# Antibody Fv substitutions against a PemK/MazF family toxin

The starting design is an antibody Fv that sits on several loops and an adjoining helix of its target, a PemK/MazF family toxin from a type II toxin-antitoxin system. All structures here are computed, and every statement about binding rests on a prediction rather than a measurement.

Target: MDLQRYDVIKAKIKYQGEGSVQTKERPYVIVSNPIGTKHATIITVMPLTSKIKKTNMPVHGCLEANGENGLQLYSMVMGEQIITISKTEVMEKLGTIICKEDRRMIDQTCFNGLFFGTGYRLEEGTTCI

Starting design: VH: QVQLQESGPGLVKPSETLSLTCTVSGFSVIGAQWHWVRQAPGKGLEWLGVIYNVDNTDYNTPFTSRLTISVDTSKNQFSLKLSSVTAADTAVYYCARLRRGSFIHWGQGTLVTVSS VL: EIVLTQSPDFQSVTPKEKVTITCRASQSVGSNLHWYQQKPDQSPKLLIKHASTLESGIPSRFSGSGSGTDFTLTINSLEAEDAATYYCQQSYDSPLTFGQGTKLEIK

Numbering runs sequentially along each chain, and antibody residues are marked heavy or light. The heavy chain supplies most of the interface. Its CDR-H1 and CDR-H2 loops gather around target Tyr74 and hydrogen-bond to the target's backbone, while the arginines of CDR-H3 pair with target Glu64 and Asp102. The light chain reaches target Asn56 through CDR-L3. Each design is made from, and compared with, the best so far, called the incumbent.

Design 1. Heavy Asn56Val is combined with light Tyr92Thr. The asparagine hydrogen-bonds to the backbone of target Ile52, and the tyrosine's backbone bonds to target Asn56. By the model, the design is about as likely to bind as the start, which remains the incumbent. Valine rests against target Ile52, while threonine only grazes target Asn56. Heavy Tyr52 gains contact with target Thr55, and heavy Asn53 loses its packing against target Leu73 and Tyr74. The gains may roughly offset the losses.

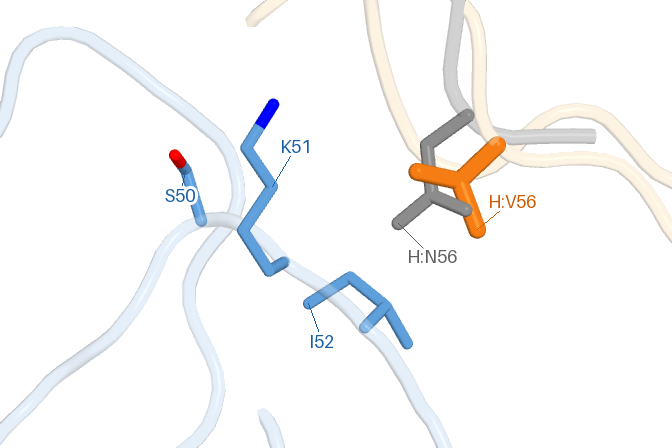
Heavy Asn56Val, with the old side chain in gray, the new one in orange, and target Ser50, Lys51 and Ile52 in blue. These views use one predicted model apiece and draw its polar contacts as dashes; the description keeps to bonds found in a majority of the models.

Design 2. Heavy Ile30Val and Gly31Leu alter residues whose backbones hydrogen-bond to those of target Tyr74 and Ala65, respectively. The predicted chance of binding hardly moves, and neither substitution is kept. Both bonds survive, with valine now touching target Leu73 and leucine target Ala65. Heavy Tyr52 picks up target Thr55, but heavy Phe27 and Asn53 lose packing. Bonds made through the backbone plausibly leave some freedom in the side chain.

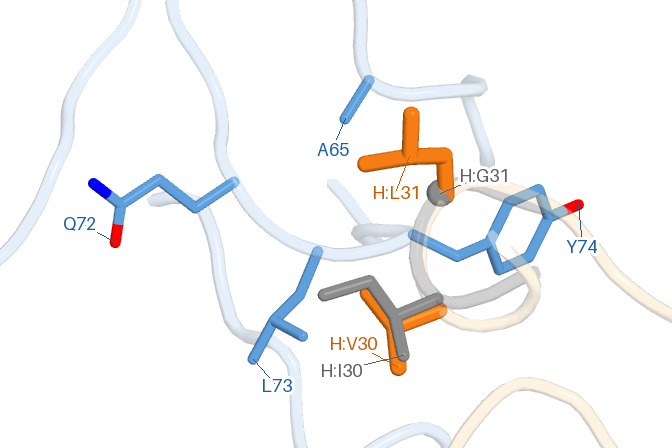
Heavy Ile30Val and Gly31Leu beside target Ala65, Gln72, Leu73 and Tyr74.

Design 3. Heavy Gly31Asp comes with heavy Asn53Thr. The glycine bonds to target Ala65, while the asparagine bonds to the backbone of target Ser50 and Tyr74 and lies against Leu73 and Tyr74. The model finds this design far less likely to bind, and the incumbent stays. No reliable pose emerges, so contacts cannot explain the drop. Aspartate might be repelled by nearby target Glu64, or threonine might be too short for the asparagine's bonds, but the two effects cannot be separated.

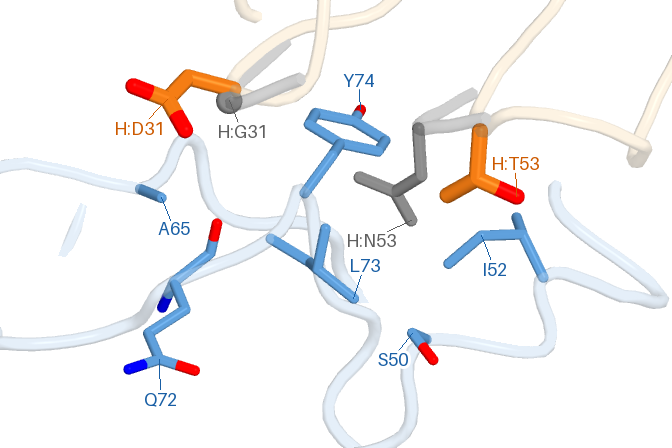
Heavy Gly31Asp and Asn53Thr with target Ser50, Ile52, Ala65, Gln72, Leu73 and Tyr74.

Design 4. Heavy Arg99Lys replaces an arginine that lies against target Glu64 and forms salt bridges with both it and target Asp102. Binding is predicted to be about equally likely, so arginine stays. Lysine keeps the interactions with target Glu64 but loses the bridge to Asp102, suggesting that this second bridge adds little.

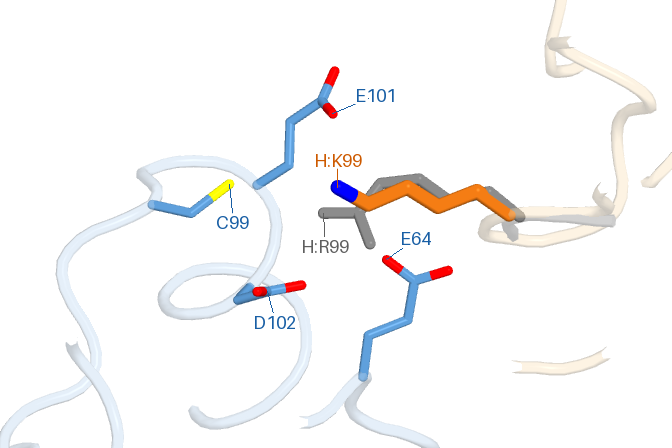
Heavy Arg99Lys among target Glu64, Cys99, Glu101 and Asp102.

Design 5. Heavy Tyr52Arg exchanges a ring that rests on target Ile52 and Tyr74 for a long, charged side chain. The model rates the design about level with the incumbent, which is retained. Arginine touches the same residues, probably because its hydrocarbon stem and flat end can stand in for the ring.

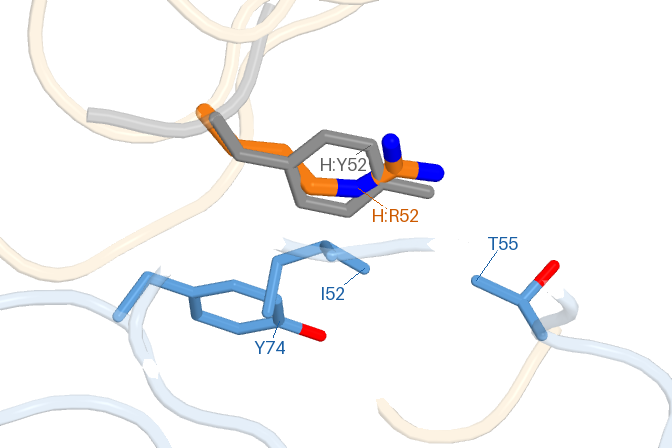
Heavy Tyr52Arg next to target Ile52, Thr55 and Tyr74.

Design 6. Light Ser52Asn changes a CDR-L2 residue that has no consistent contact with the target. It leaves the computed likelihood of binding much as it was and is not carried forward. Asparagine also stays clear of the target. The backbone bond from light Tyr92 to target Asn56 disappears, which hints that it is dispensable.

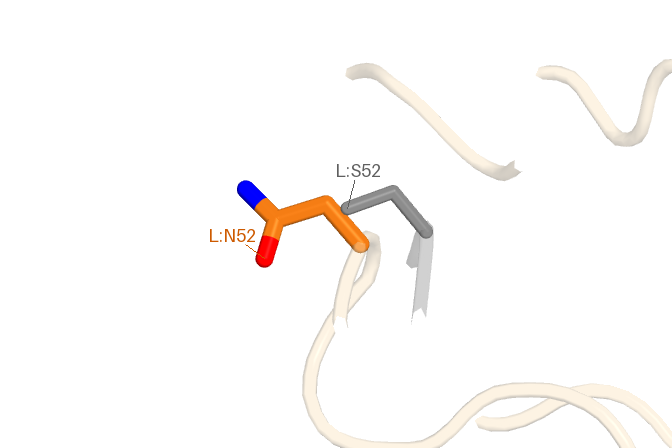
Light Ser52Asn, with no target residue near enough to be drawn.

Design 7. Heavy Ile30Tyr puts a ring on the residue whose backbone bonds to target Tyr74. By the model, binding is neither clearly more nor less likely, and isoleucine remains. Tyrosine loses the backbone bond but leans on target Gln72 and Leu73, so the added packing may compensate.

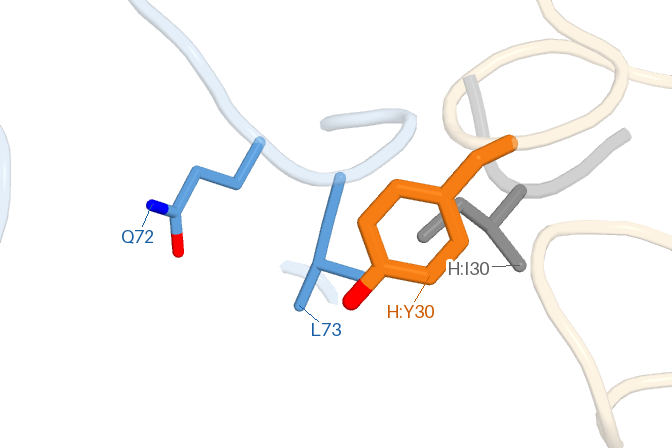
Heavy Ile30Tyr alongside target Gln72 and Leu73.

Design 8. Heavy Tyr52Asn and Arg99His replace the ring on target Ile52 and Tyr74 and the arginine that bridges to target Glu64 and Asp102. The pair comes out about as likely to bind in the model, leaving the incumbent in place. Asparagine keeps the ring's partners, and histidine touches and hydrogen-bonds to target Glu64 without either salt bridge. Heavy Asn53 loses its packing against target Tyr74. Unless opposing effects cancel, neither the ring nor the charge seems essential.

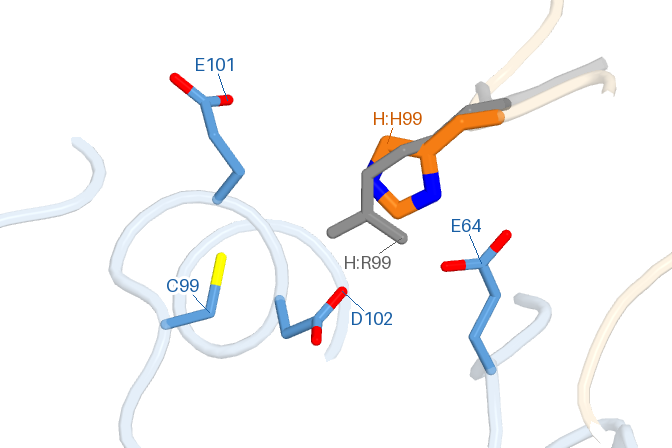
Heavy Arg99His with target Glu64, Cys99, Glu101 and Asp102.

Design 9. Heavy Asn56Ile removes the amide that bonds to the backbone of target Ile52. The modelled prospect of binding is essentially unchanged, and the substitution is set aside. Isoleucine lies against target Lys51 and Ile52, while heavy Asn53 loses packing as in design 1. Nonpolar contact again appears to be a fair trade for the hydrogen bond.

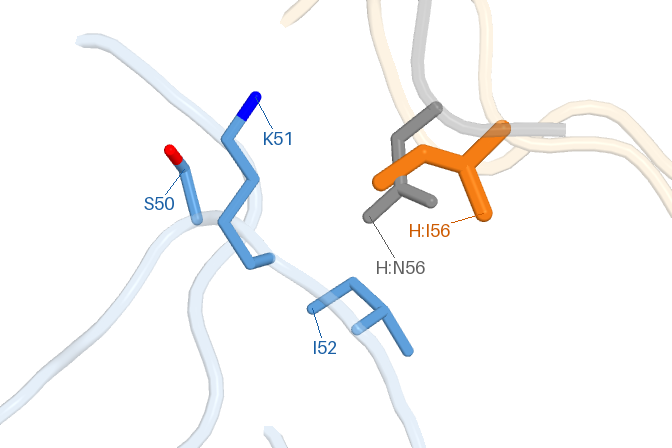
Heavy Asn56Ile near target Ser50, Lys51 and Ile52.

Design 10. Light Tyr92Phe takes the hydroxyl off a residue whose backbone bonds to target Asn56. The model sees about the same likelihood of binding, so the start is still the incumbent. Phenylalanine makes only faint contact with target Asn56, and heavy Tyr52 gains a bond to the backbone of target Ile52. Together with design 1, this suggests a minor role for light position 92.

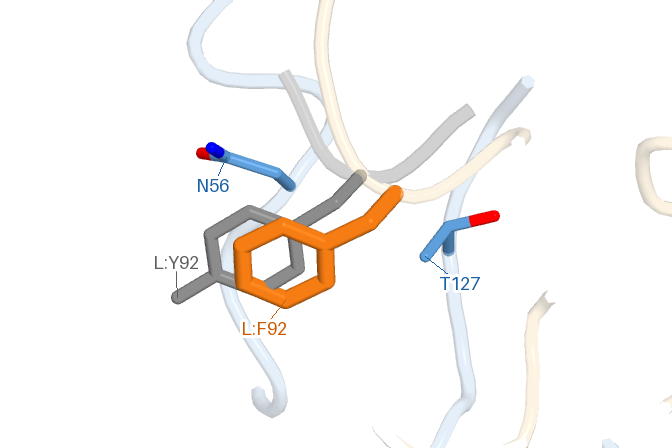
Light Tyr92Phe with target Asn56 and Thr127.

Design 11. Heavy Arg97Lys swaps one positive side chain for another at a salt bridge with target Glu64. This design is more likely to bind, by the model, and becomes the incumbent. Lysine keeps the bridge, and heavy Asn53 loses its packing against target Tyr74. These contacts do not explain the gain, although the slimmer lysine may fit more easily beside a glutamate that several heavy residues already surround.

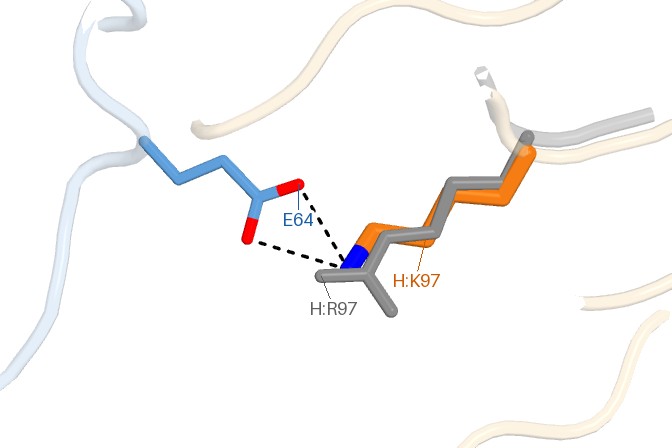
Heavy Arg97Lys facing target Glu64.

Design 12. Heavy Gln33Tyr and Arg100Tyr are added to the incumbent, which now carries heavy Lys97. The glutamine touches and hydrogen-bonds to target Tyr74, while the arginine lies along target Glu101 and forms a salt bridge with Asp102. Predicted binding becomes far less likely, and both substitutions are dropped. The model cannot place the antibody with confidence, leaving no new contacts to interpret. A bulky ring may fit poorly at either position.

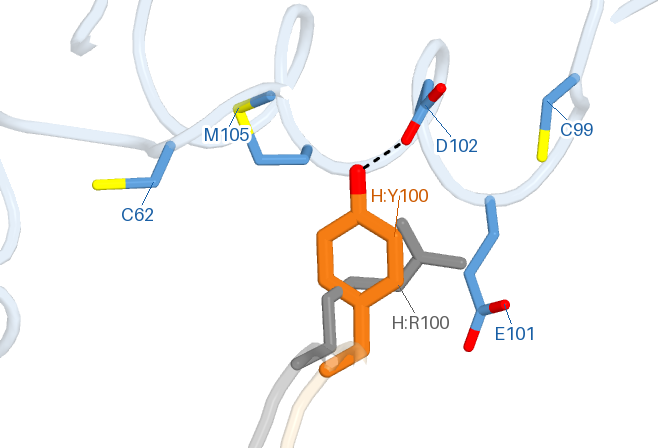
Heavy Arg100Tyr with target Cys62, Cys99, Glu101, Asp102 and Met105.

Design 13. Heavy Ile30Phe accompanies heavy Arg99Tyr. In the incumbent, the isoleucine touches target Leu73 and shares a backbone bond with Tyr74, and the arginine bridges to target Glu64 and Asp102. The model judges binding about as likely as before, and neither change is adopted. Phenylalanine preserves the isoleucine's contacts, while tyrosine rests on target Glu64 and Glu101 and hydrogen-bonds to Asp102. Packing and a neutral hydrogen bond seem able to replace the salt bridges at heavy position 99.

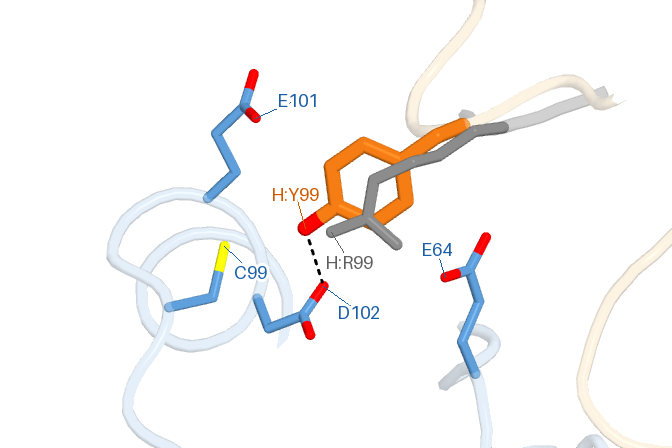
Heavy Arg99Tyr among target Glu64, Cys99, Glu101 and Asp102.

Design 14. Heavy Gln33Glu and Arg100His change the glutamine bonded to target Tyr74 and the arginine that meets target Glu101 and Asp102. By the model, the result is far more likely to bind, and it becomes the incumbent. Glutamate keeps the packing and hydrogen bond with target Tyr74. Histidine settles against Glu101, Asp102 and Met105 of the target helix and hydrogen-bonds to Asp102. A carboxylate may accept a stronger hydrogen bond than an amide, and a compact ring may suit the helix better than arginine or tyrosine. Neither substitution is tested alone, so the gain belongs to the pair.

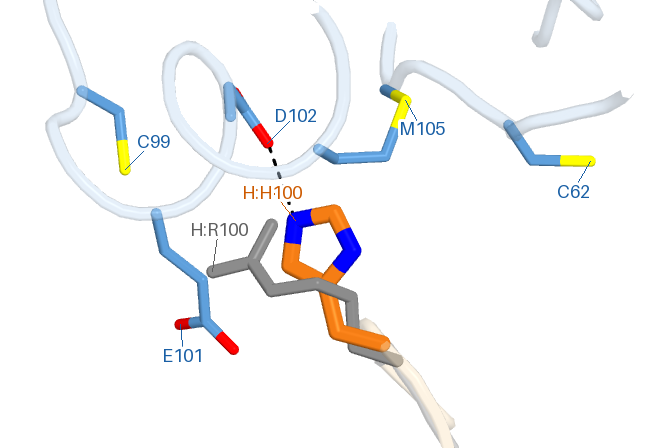
Heavy Arg100His beside target Cys62, Cys99, Glu101, Asp102 and Met105.

The best design overall is design 14, which carries heavy Gln33Glu, Arg97Lys and Arg100His with an unchanged light chain. It is predicted to be far more likely to bind than the start. Its confidently modelled interface also includes a hydrogen bond from heavy Tyr52 to target Thr55 and a salt bridge from light Lys49, a framework residue, to target Glu101.

Final design: VH: QVQLQESGPGLVKPSETLSLTCTVSGFSVIGAEWHWVRQAPGKGLEWLGVIYNVDNTDYNTPFTSRLTISVDTSKNQFSLKLSSVTAADTAVYYCAKLRHGSFIHWGQGTLVTVSS VL: EIVLTQSPDFQSVTPKEKVTITCRASQSVGSNLHWYQQKPDQSPKLLIKHASTLESGIPSRFSGSGSGTDFTLTINSLEAEDAATYYCQQSYDSPLTFGQGTKLEIK

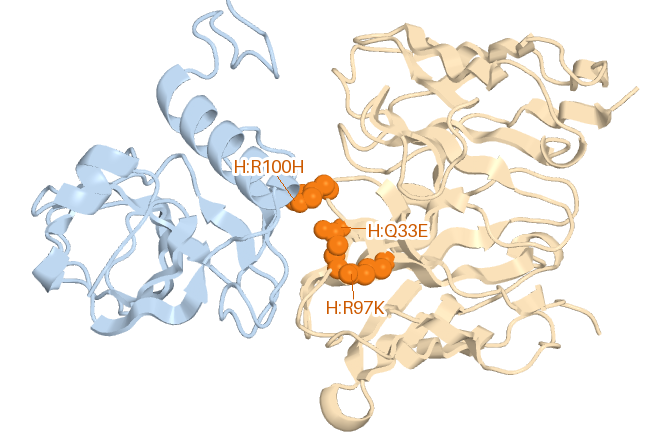
The whole final complex, with the target in pale blue, the antibody in pale orange and the side chains that differ from the start as orange spheres.

Against this target, the predictions favor a heavy chain that engages target Tyr74, Glu64 and the helix bearing Glu101, Asp102 and Met105. They prefer lysine to arginine at heavy 97, opposite target Glu64. They also favor glutamate at heavy 33 together with histidine at heavy 100, giving a hydrogen-bond partner for target Tyr74 and a small polar ring for the helix. Heavy Ile30, Gly31 and Asn53 add hydrogen bonds to the backbone of the target's loops.

There is latitude elsewhere, though no predicted gain. Heavy 30 accepts aliphatic or aromatic side chains, heavy 52 and 56 take varied residues that stay in touch with target Ile52, and heavy 99 can meet target Glu64 without a positive charge. The light positions tried matter little. The combinations to avoid, by the model, are aspartate at heavy 31 with threonine at heavy 53, and tyrosines at both heavy 33 and 100.